# Editing a nanobody against DNA primase

The target is DNA primase from the Rhizobium/Agrobacterium group, possibly a single domain of it.

Target sequence: MITAINGIPDQFLRPEQDWLNELDMTAFEGRQFNAVYEALSLAITGLSGVMNQPRSKTDRGLKPAGEYLSTMLEFMHSERTRLIETLNHRKPKDDDEAHNRMCLLVQYEAECEDMKVEELAAFVLSLQGNGEAID

Starting nanobody (numbered sequentially, not by an antibody scheme): EVQLVESGGGLVQAGGSLRLSCAASGRTRTLYAMGWFRQAPGKERTFVARIRWISGITYYADSVKGRFTISRDNAKNTVYLQMNSLKPEDTAIYYCAANIYASPRDEYRYWGQGTQVTVSS

Modelled complex:
Amino acid sequence: MITAINGIPDQFLRPEQDWLNELDMTAFEGRQFNAVYEALSLAITGLSGVMNQPRSKTDRGLKPAGEYLSTMLEFMHSERTRLIETLNHRKPKDDDEAHNRMCLLVQYEAECEDMKVEELAAFVLSLQGNGEAID
Amino acid sequence: EVQLVESGGGLVQAGGSLRLSCAASGRTRTLYAMGWFRQAPGKERTFVARIRWISGITYYADSVKGRFTISRDNAKNTVYLQMNSLKPEDTAIYYCAANIYASPRDEYRYWGQGTQVTVSS
């Protein structure tokens, strides 16, 4: 139970409170991972775009609004990574879940420009070994 | 906010081994990547090794391939650098670095204070 003060839940009043980190992603199933991943990815793209505009920064650094948006961007990245970590620890129950897990894990890992084909291939193959107990 | 603390540096004879550790702490424990950089006296800081936090995919500078191994312990939020067959040219301050998302490949957000590794002839 979350205790509220002046209508604001306690998790928003504490220093360093990250209220979304308290939500249980292990309860997510199937396409719910995709929906949250897509939503966070859109938010990341939007925040990144606005942060690069002159109203958010100068040549010397971020304006105060840019600092706020940067904090939100870091939070969205952290949540998307937490989602992927949760999925990574999930043993797939069937072929559809195994395929979905593979696709999202690969999508997350491949966003880096310096990914080499050999390394990506090895990663994909390692995901097959993680599900070898499934027929 | 992520804080990084290195340990394990020291003096070792050429051909010897050392294991560096870097513990990550702070509010964000879910990382994109952690890595090691080094700076020899009078030189610029250079890349040594990196590991993707979730997948375990590793990268190595050519100068250390086959001799150094990066690994991680997700439960302890710790990355390790096993350094074997050390050479005098490996002498440097070794810095731990971390990032919470993919960014330009030369840009790491969080850095440790560094630990000295000295390889004597």

None of these binders was made or assayed, so every structure and binding effect is a prediction.

## 1. T30H and W53S

This pair is predicted to boost binding. In CDR1, His30 keeps threonine's contact with target Thr81 and hydrogen bond to Glu85, while its ring also reaches Ser78 and Arg82. That wider coverage of the helix may help, though the CDR2 edit could contribute even with neither Trp53 nor Ser53 steadily touching the target. This variant becomes the template, the design on which further edits are made.

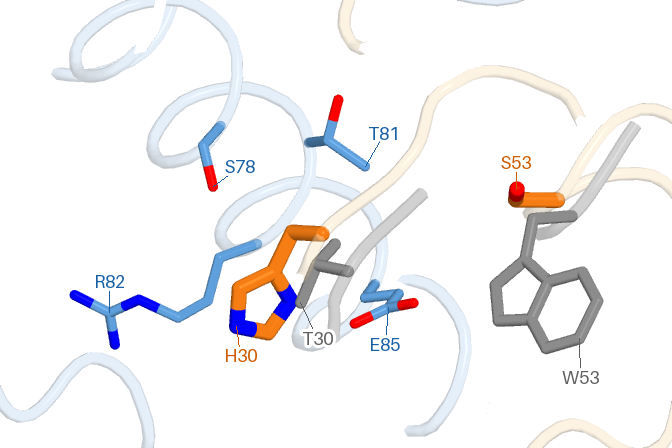
T30H and W53S beside target Ser78, Thr81, Arg82 and Glu85, with old side chains gray, new ones orange and target residues blue. In every panel, a dashed line is a polar contact in that particular model; a bond that most other predictions lack is treated as absent in the text.

## 2. Y32G, I54L and Y59F

Together these are predicted to diminish binding. Glycine removes the CDR1 ring that rested against target Tyr108. In CDR2, Leu54 trades target Thr81 and Glu85 for Leu105, Glu109 and Phe123, while position 59 stays marginal. His30 also loses its hydrogen bond to target Glu85, so the cost may be spread out. The template stays.

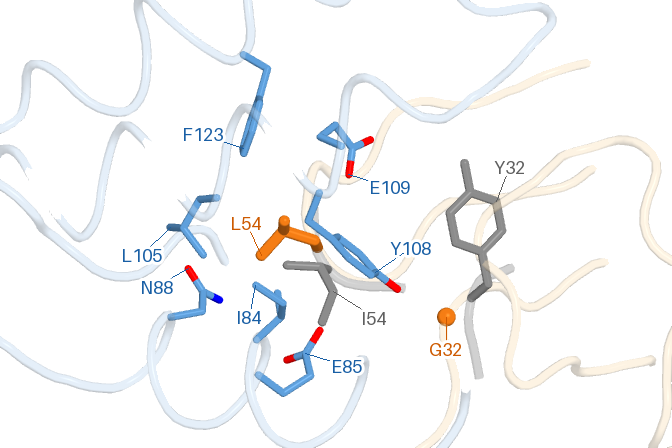
I54L and Y32G near target Ile84, Leu105, Tyr108 and Phe123.

## 3. H30D, I54L and R105K

The variant is predicted to diminish binding and is dropped. Asp30 hydrogen-bonds to target Ser78 but abandons Thr81, Arg82 and Glu85, whose negative charge may repel it. Leu54 again leaves target Thr81 and Glu85. In CDR3, Lys105 gives up only a faint touch on target Asp114.

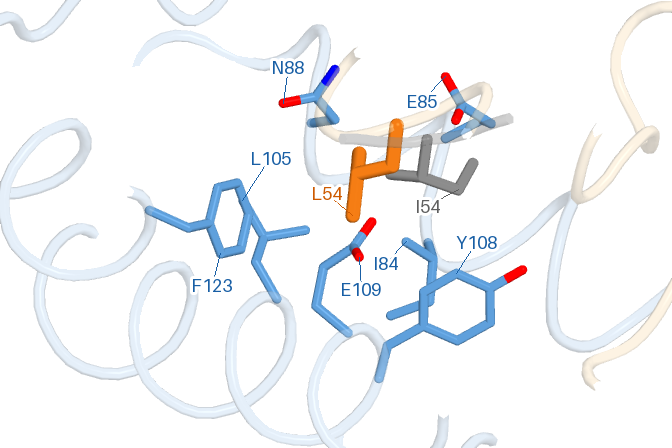
I54L among target Ile84, Asn88, Leu105 and Tyr108.

## 4. S53L and I57L

These CDR2 edits are predicted to diminish binding sharply. Position 53 still has no steady partner, and Leu57 keeps target Met115 while swapping Glu119 for Phe123. Farther off, His30 loses target Thr81 and Glu85, and the binder's Arg29 approaches the like-charged target Arg82. The damage may therefore be indirect. Neither edit is kept.

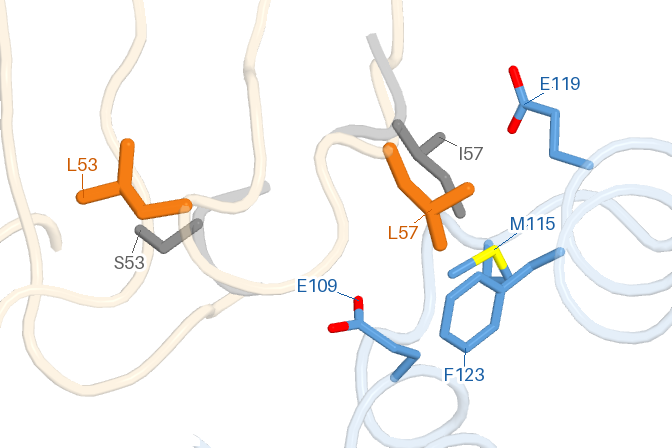
I57L and S53L with target Glu109, Met115, Glu119 and Phe123.

## 5. R50K and S55A

Here the prediction is for diminished binding, so the template stands. Both sites lie in CDR2. Lys50 preserves the salt bridge to target Asp114. Ala55 keeps its backbone hydrogen bond to target Glu109 but lacks the serine hydroxyl that also bonded there, a plausible though unisolated cause.

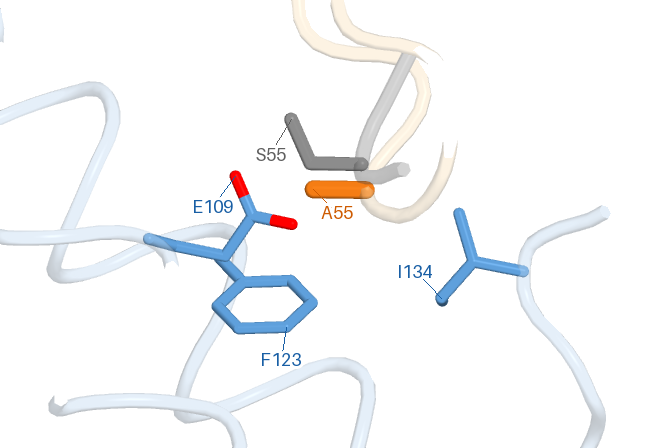
S55A beside target Glu109 and Phe123.

## 6. H30Y, R52K and R105F

Predicted binding is essentially unchanged. Tyr30 covers the same target residues as histidine, exchanging the Glu85 hydrogen bond for a backbone bond to Ser78. In CDR2, Lys52 retains the salt bridge to target Glu109, and in CDR3 Phe105 leans on target Asp114. Preserving a ring at 30 and a positive charge at 52 may explain the tolerance. The edits are not adopted.

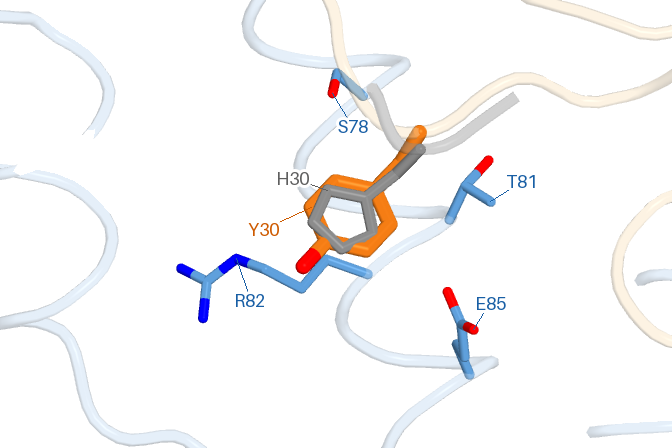
H30Y against target Ser78, Thr81, Arg82 and Glu85.

## 7. Y59I and R109K

These edits are predicted to leave binding about level, and the template is retained. Ile59 only grazes the target, as tyrosine did. In CDR3, Lys109 maintains the salt bridge to target Glu74 and adds a hydrogen bond to Ser70 as the pose shifts. Either positive side chain appears adequate here.

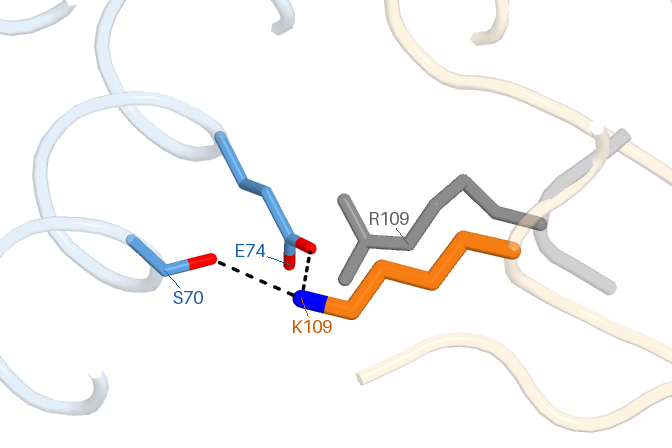
R109K with target Ser70 and Glu74.

## 8. L31F and I57V

The combination is predicted to boost binding and becomes the template. Local contacts explain little: Phe31 in CDR1 only brushes target Thr81 and Glu85, and Val57 meets target Met115 and Glu119 just as isoleucine did. The nanobody does resettle, however, perhaps more snugly. His30 gains a backbone hydrogen bond to target Ser78, Arg52 reaches target Met115, and Tyr101 reaches target Leu73.

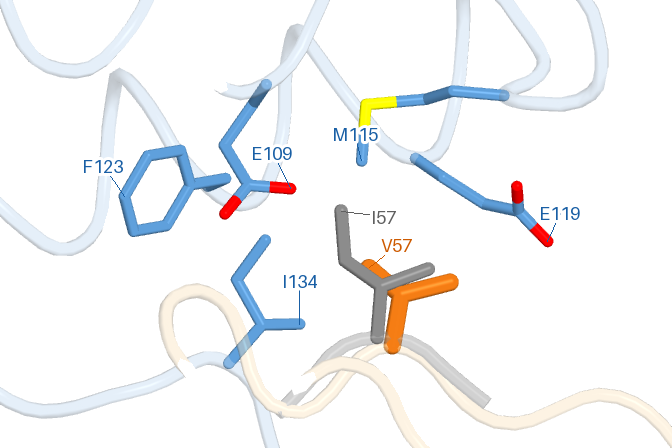
I57V near target Met115, Glu119 and Phe123.

## 9. R52E and Y110M

This variant is predicted to diminish binding severely and is discarded. No reliable binding geometry emerges. In the template, Arg52 forms salt bridges with target Glu109 and Asp114, which a glutamate would probably repel. Methionine also lacks the hydroxyl with which Tyr110, in CDR3, bonds to target Glu74.

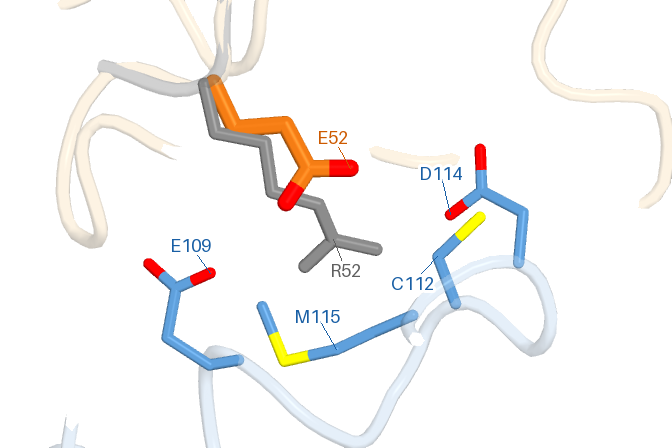
R52E, laid onto the template's pose, near target Glu109 and Asp114.

## 10. F31N and I54K

The pair is predicted to diminish binding greatly, with no dependable pose to inspect. Ile54 had nestled against target Ile84, Tyr108 and their neighbors, where burying a lysine's charge could be costly despite the nearby glutamates. Asn31 also removes an aromatic ring from the edge of the interface. The template is unchanged.

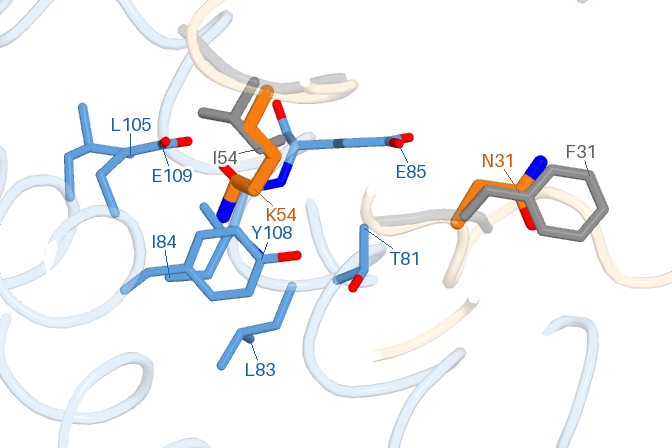
I54K and F31N, laid onto the template's pose, near target Thr81, Ile84 and Tyr108.

## 11. H30I and F31L

These CDR1 edits are predicted to diminish binding steeply and are rejected. Ile30 touches only target Thr81, and its nonpolar side chain cannot hydrogen-bond to Glu85. Leu31 remains peripheral. The pose moves and Arg52 loses target Asp114 and Met115, suggesting that CDR1 influences how CDR2 sits.

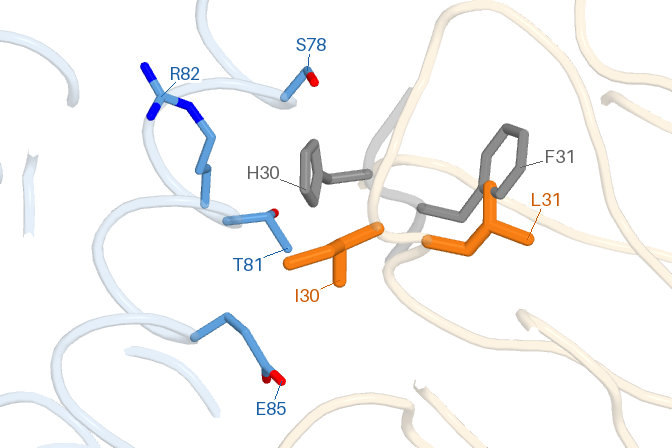
H30I and F31L with target Ser78, Thr81, Arg82 and Glu85.

## 12. I100P and Y110R

Little change in binding is predicted from these CDR3 edits. Pro100 surrenders isoleucine's packing against target Glu74 and Ser78, while Arg110 turns a hydrogen bond with target Glu74 into a salt bridge. The binder's Thr28 and Arg29 also pick up target Ser78. Gains may offset losses, and the template stays.

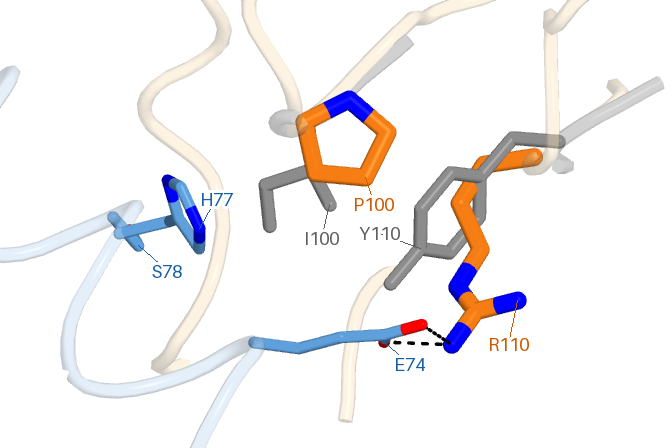
I100P and Y110R near target Glu74, His77 and Ser78.

## 13. H30I and S53W

Binding is predicted to diminish markedly, so neither edit survives. Ile30 retains target Thr81, Arg82 and the backbone bond to Ser78, but again loses Glu85. Trp53 finds no steady partner, and Arg52 and Val57 both leave target Met115. Both H30I variants fare badly, which casts suspicion on isoleucine without separating it from the accompanying edits.

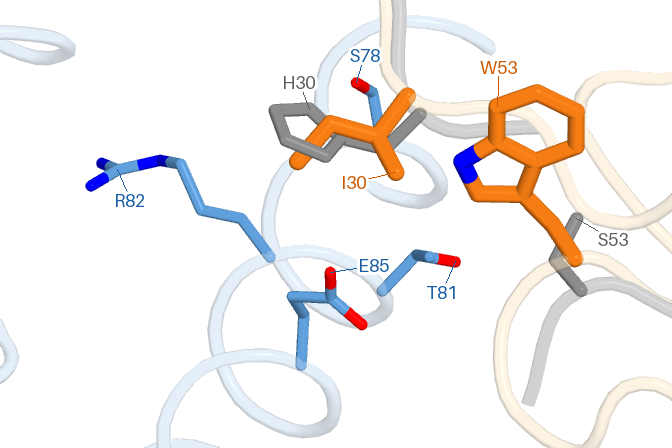
H30I and S53W beside target Ser78, Thr81, Arg82 and Glu85.

## 14. Y32H, Y59R and Y101R

Replacing these tyrosines is predicted to boost binding. His32 stays against target Tyr108 and now hydrogen-bonds to it. Arg59 bonds to the backbone of target Asp114 and forms a salt bridge with Glu119, despite the like-charged Lys116 nearby. In CDR3, Arg101 keeps target Leu73 and His77, loses Glu74 and hydrogen-bonds to Ser70. Added polar bonds and positive charge plausibly suit this acidic surface, and the variant becomes the template.

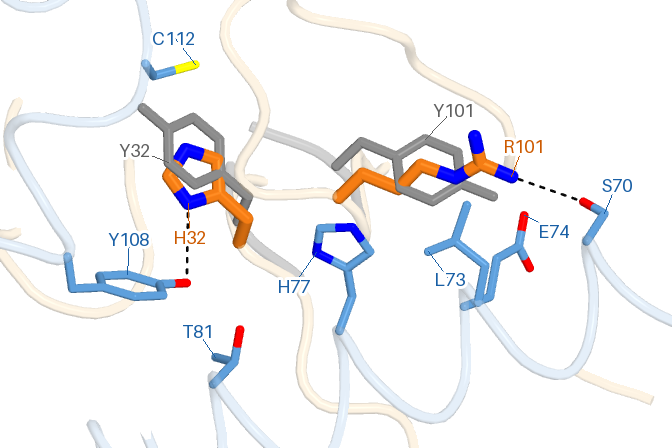
Y101R and Y32H with target Ser70, Leu73, His77 and Tyr108.

## 15. A33S and R105S

Predicted binding holds roughly steady. Neither position 33 in CDR1 nor 105 in CDR3 has a lasting target contact before or after. His32 loses its hydrogen bond to target Tyr108 at no evident cost, so that bond may be dispensable. The template is kept.

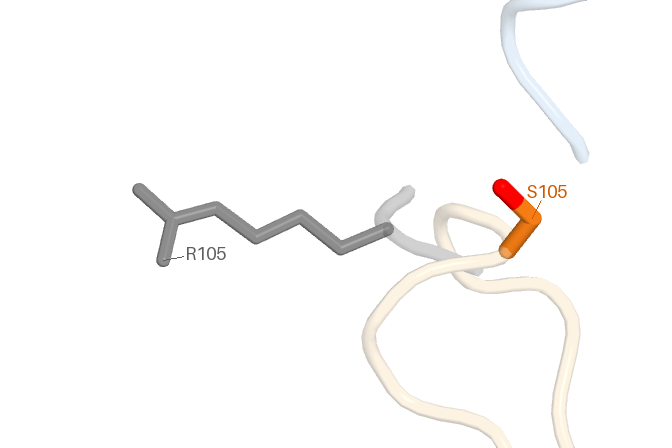
R105S, with the template laid onto the new pose and no target residue close enough to draw.

## 16. A33S, R59Y and R105S

This set is likewise predicted to have little effect on binding and is not adopted. The serines again sit clear of the target, and only R59Y distinguishes this variant from the previous one. Tyr59 forfeits the salt bridge to target Glu119, but hydrogen-bonds to both the backbone and side chain of Asp114. Arg59 thus seems inessential to the gain in variant 14.

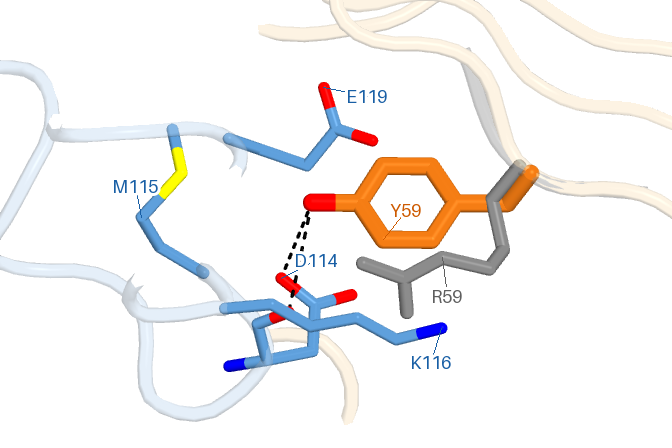
R59Y near target Asp114, Lys116 and Glu119.

## 17. F31L and S55N

These edits are predicted to diminish binding strongly and are set aside. Leu31 barely reaches the target. The larger Asn55 keeps a side-chain hydrogen bond to target Glu109 but loses the backbone one. As the pose shifts, Arg52 loses its bond to the target Glu109 backbone, and both it and Val57 leave target Met115. Either edit could be unseating CDR2.

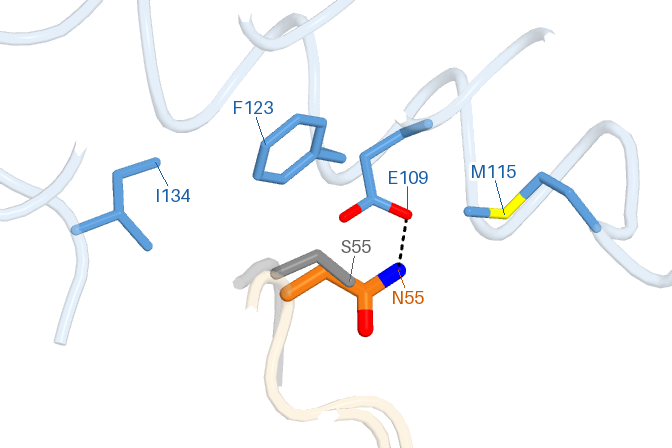
S55N beside target Glu109, Met115 and Phe123.

## What this target wants from a binder

The best design is variant 14, carrying T30H, L31F, Y32H, W53S, I57V, Y59R and Y101R. It is predicted to bind far better than the starting nanobody, although its modelled interface is only moderately confident.

Final sequence: EVQLVESGGGLVQAGGSLRLSCAASGRTRHFHAMGWFRQAPGKERTFVARIRSISGVTRYADSVKGRFTISRDNAKNTVYLQMNSLKPEDTAIYYCAANIRASPRDEYRYWGQGTQVTVSS

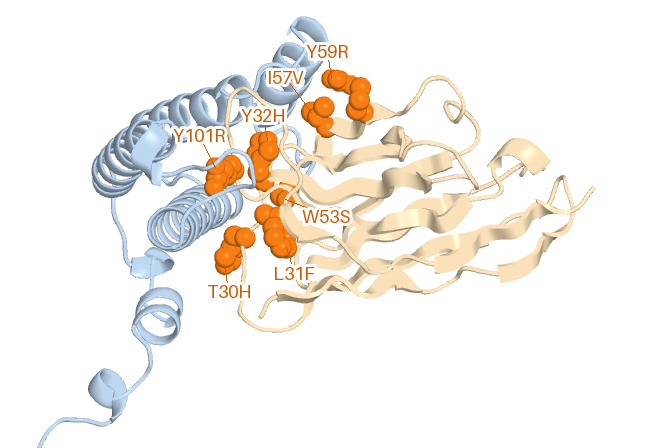
The final complex, with the target pale blue, the binder pale orange and side chains that differ from the start as orange spheres.

Since edits came in groups, preferences at single positions are inferences. In CDR1, the predictions favor histidine, or possibly tyrosine, at 30 to cover target Ser78, Thr81, Arg82 and Glu85. They also favor phenylalanine at 31, despite its slight contact, and a ring at 32 against target Tyr108.

In CDR2, they favor arginine at 50 and a positive charge at 52, facing target Asp114 and Glu109. Ile54 suits the patch around target Ile84 and Tyr108, the small hydroxyl-bearing Ser55 suits target Glu109, and Val57 suits target Met115. In CDR3, they favor Arg101 along target Ser70, Leu73 and His77, with a hydrogen-bond donor at 110 for target Glu74. Binder positions 33, 59 and 105 look permissive.

The predictions argue against a negative charge at 30 or 52, isoleucine at 30, leucine or lysine at 54, bulky residues at 53, and replacing Ser55.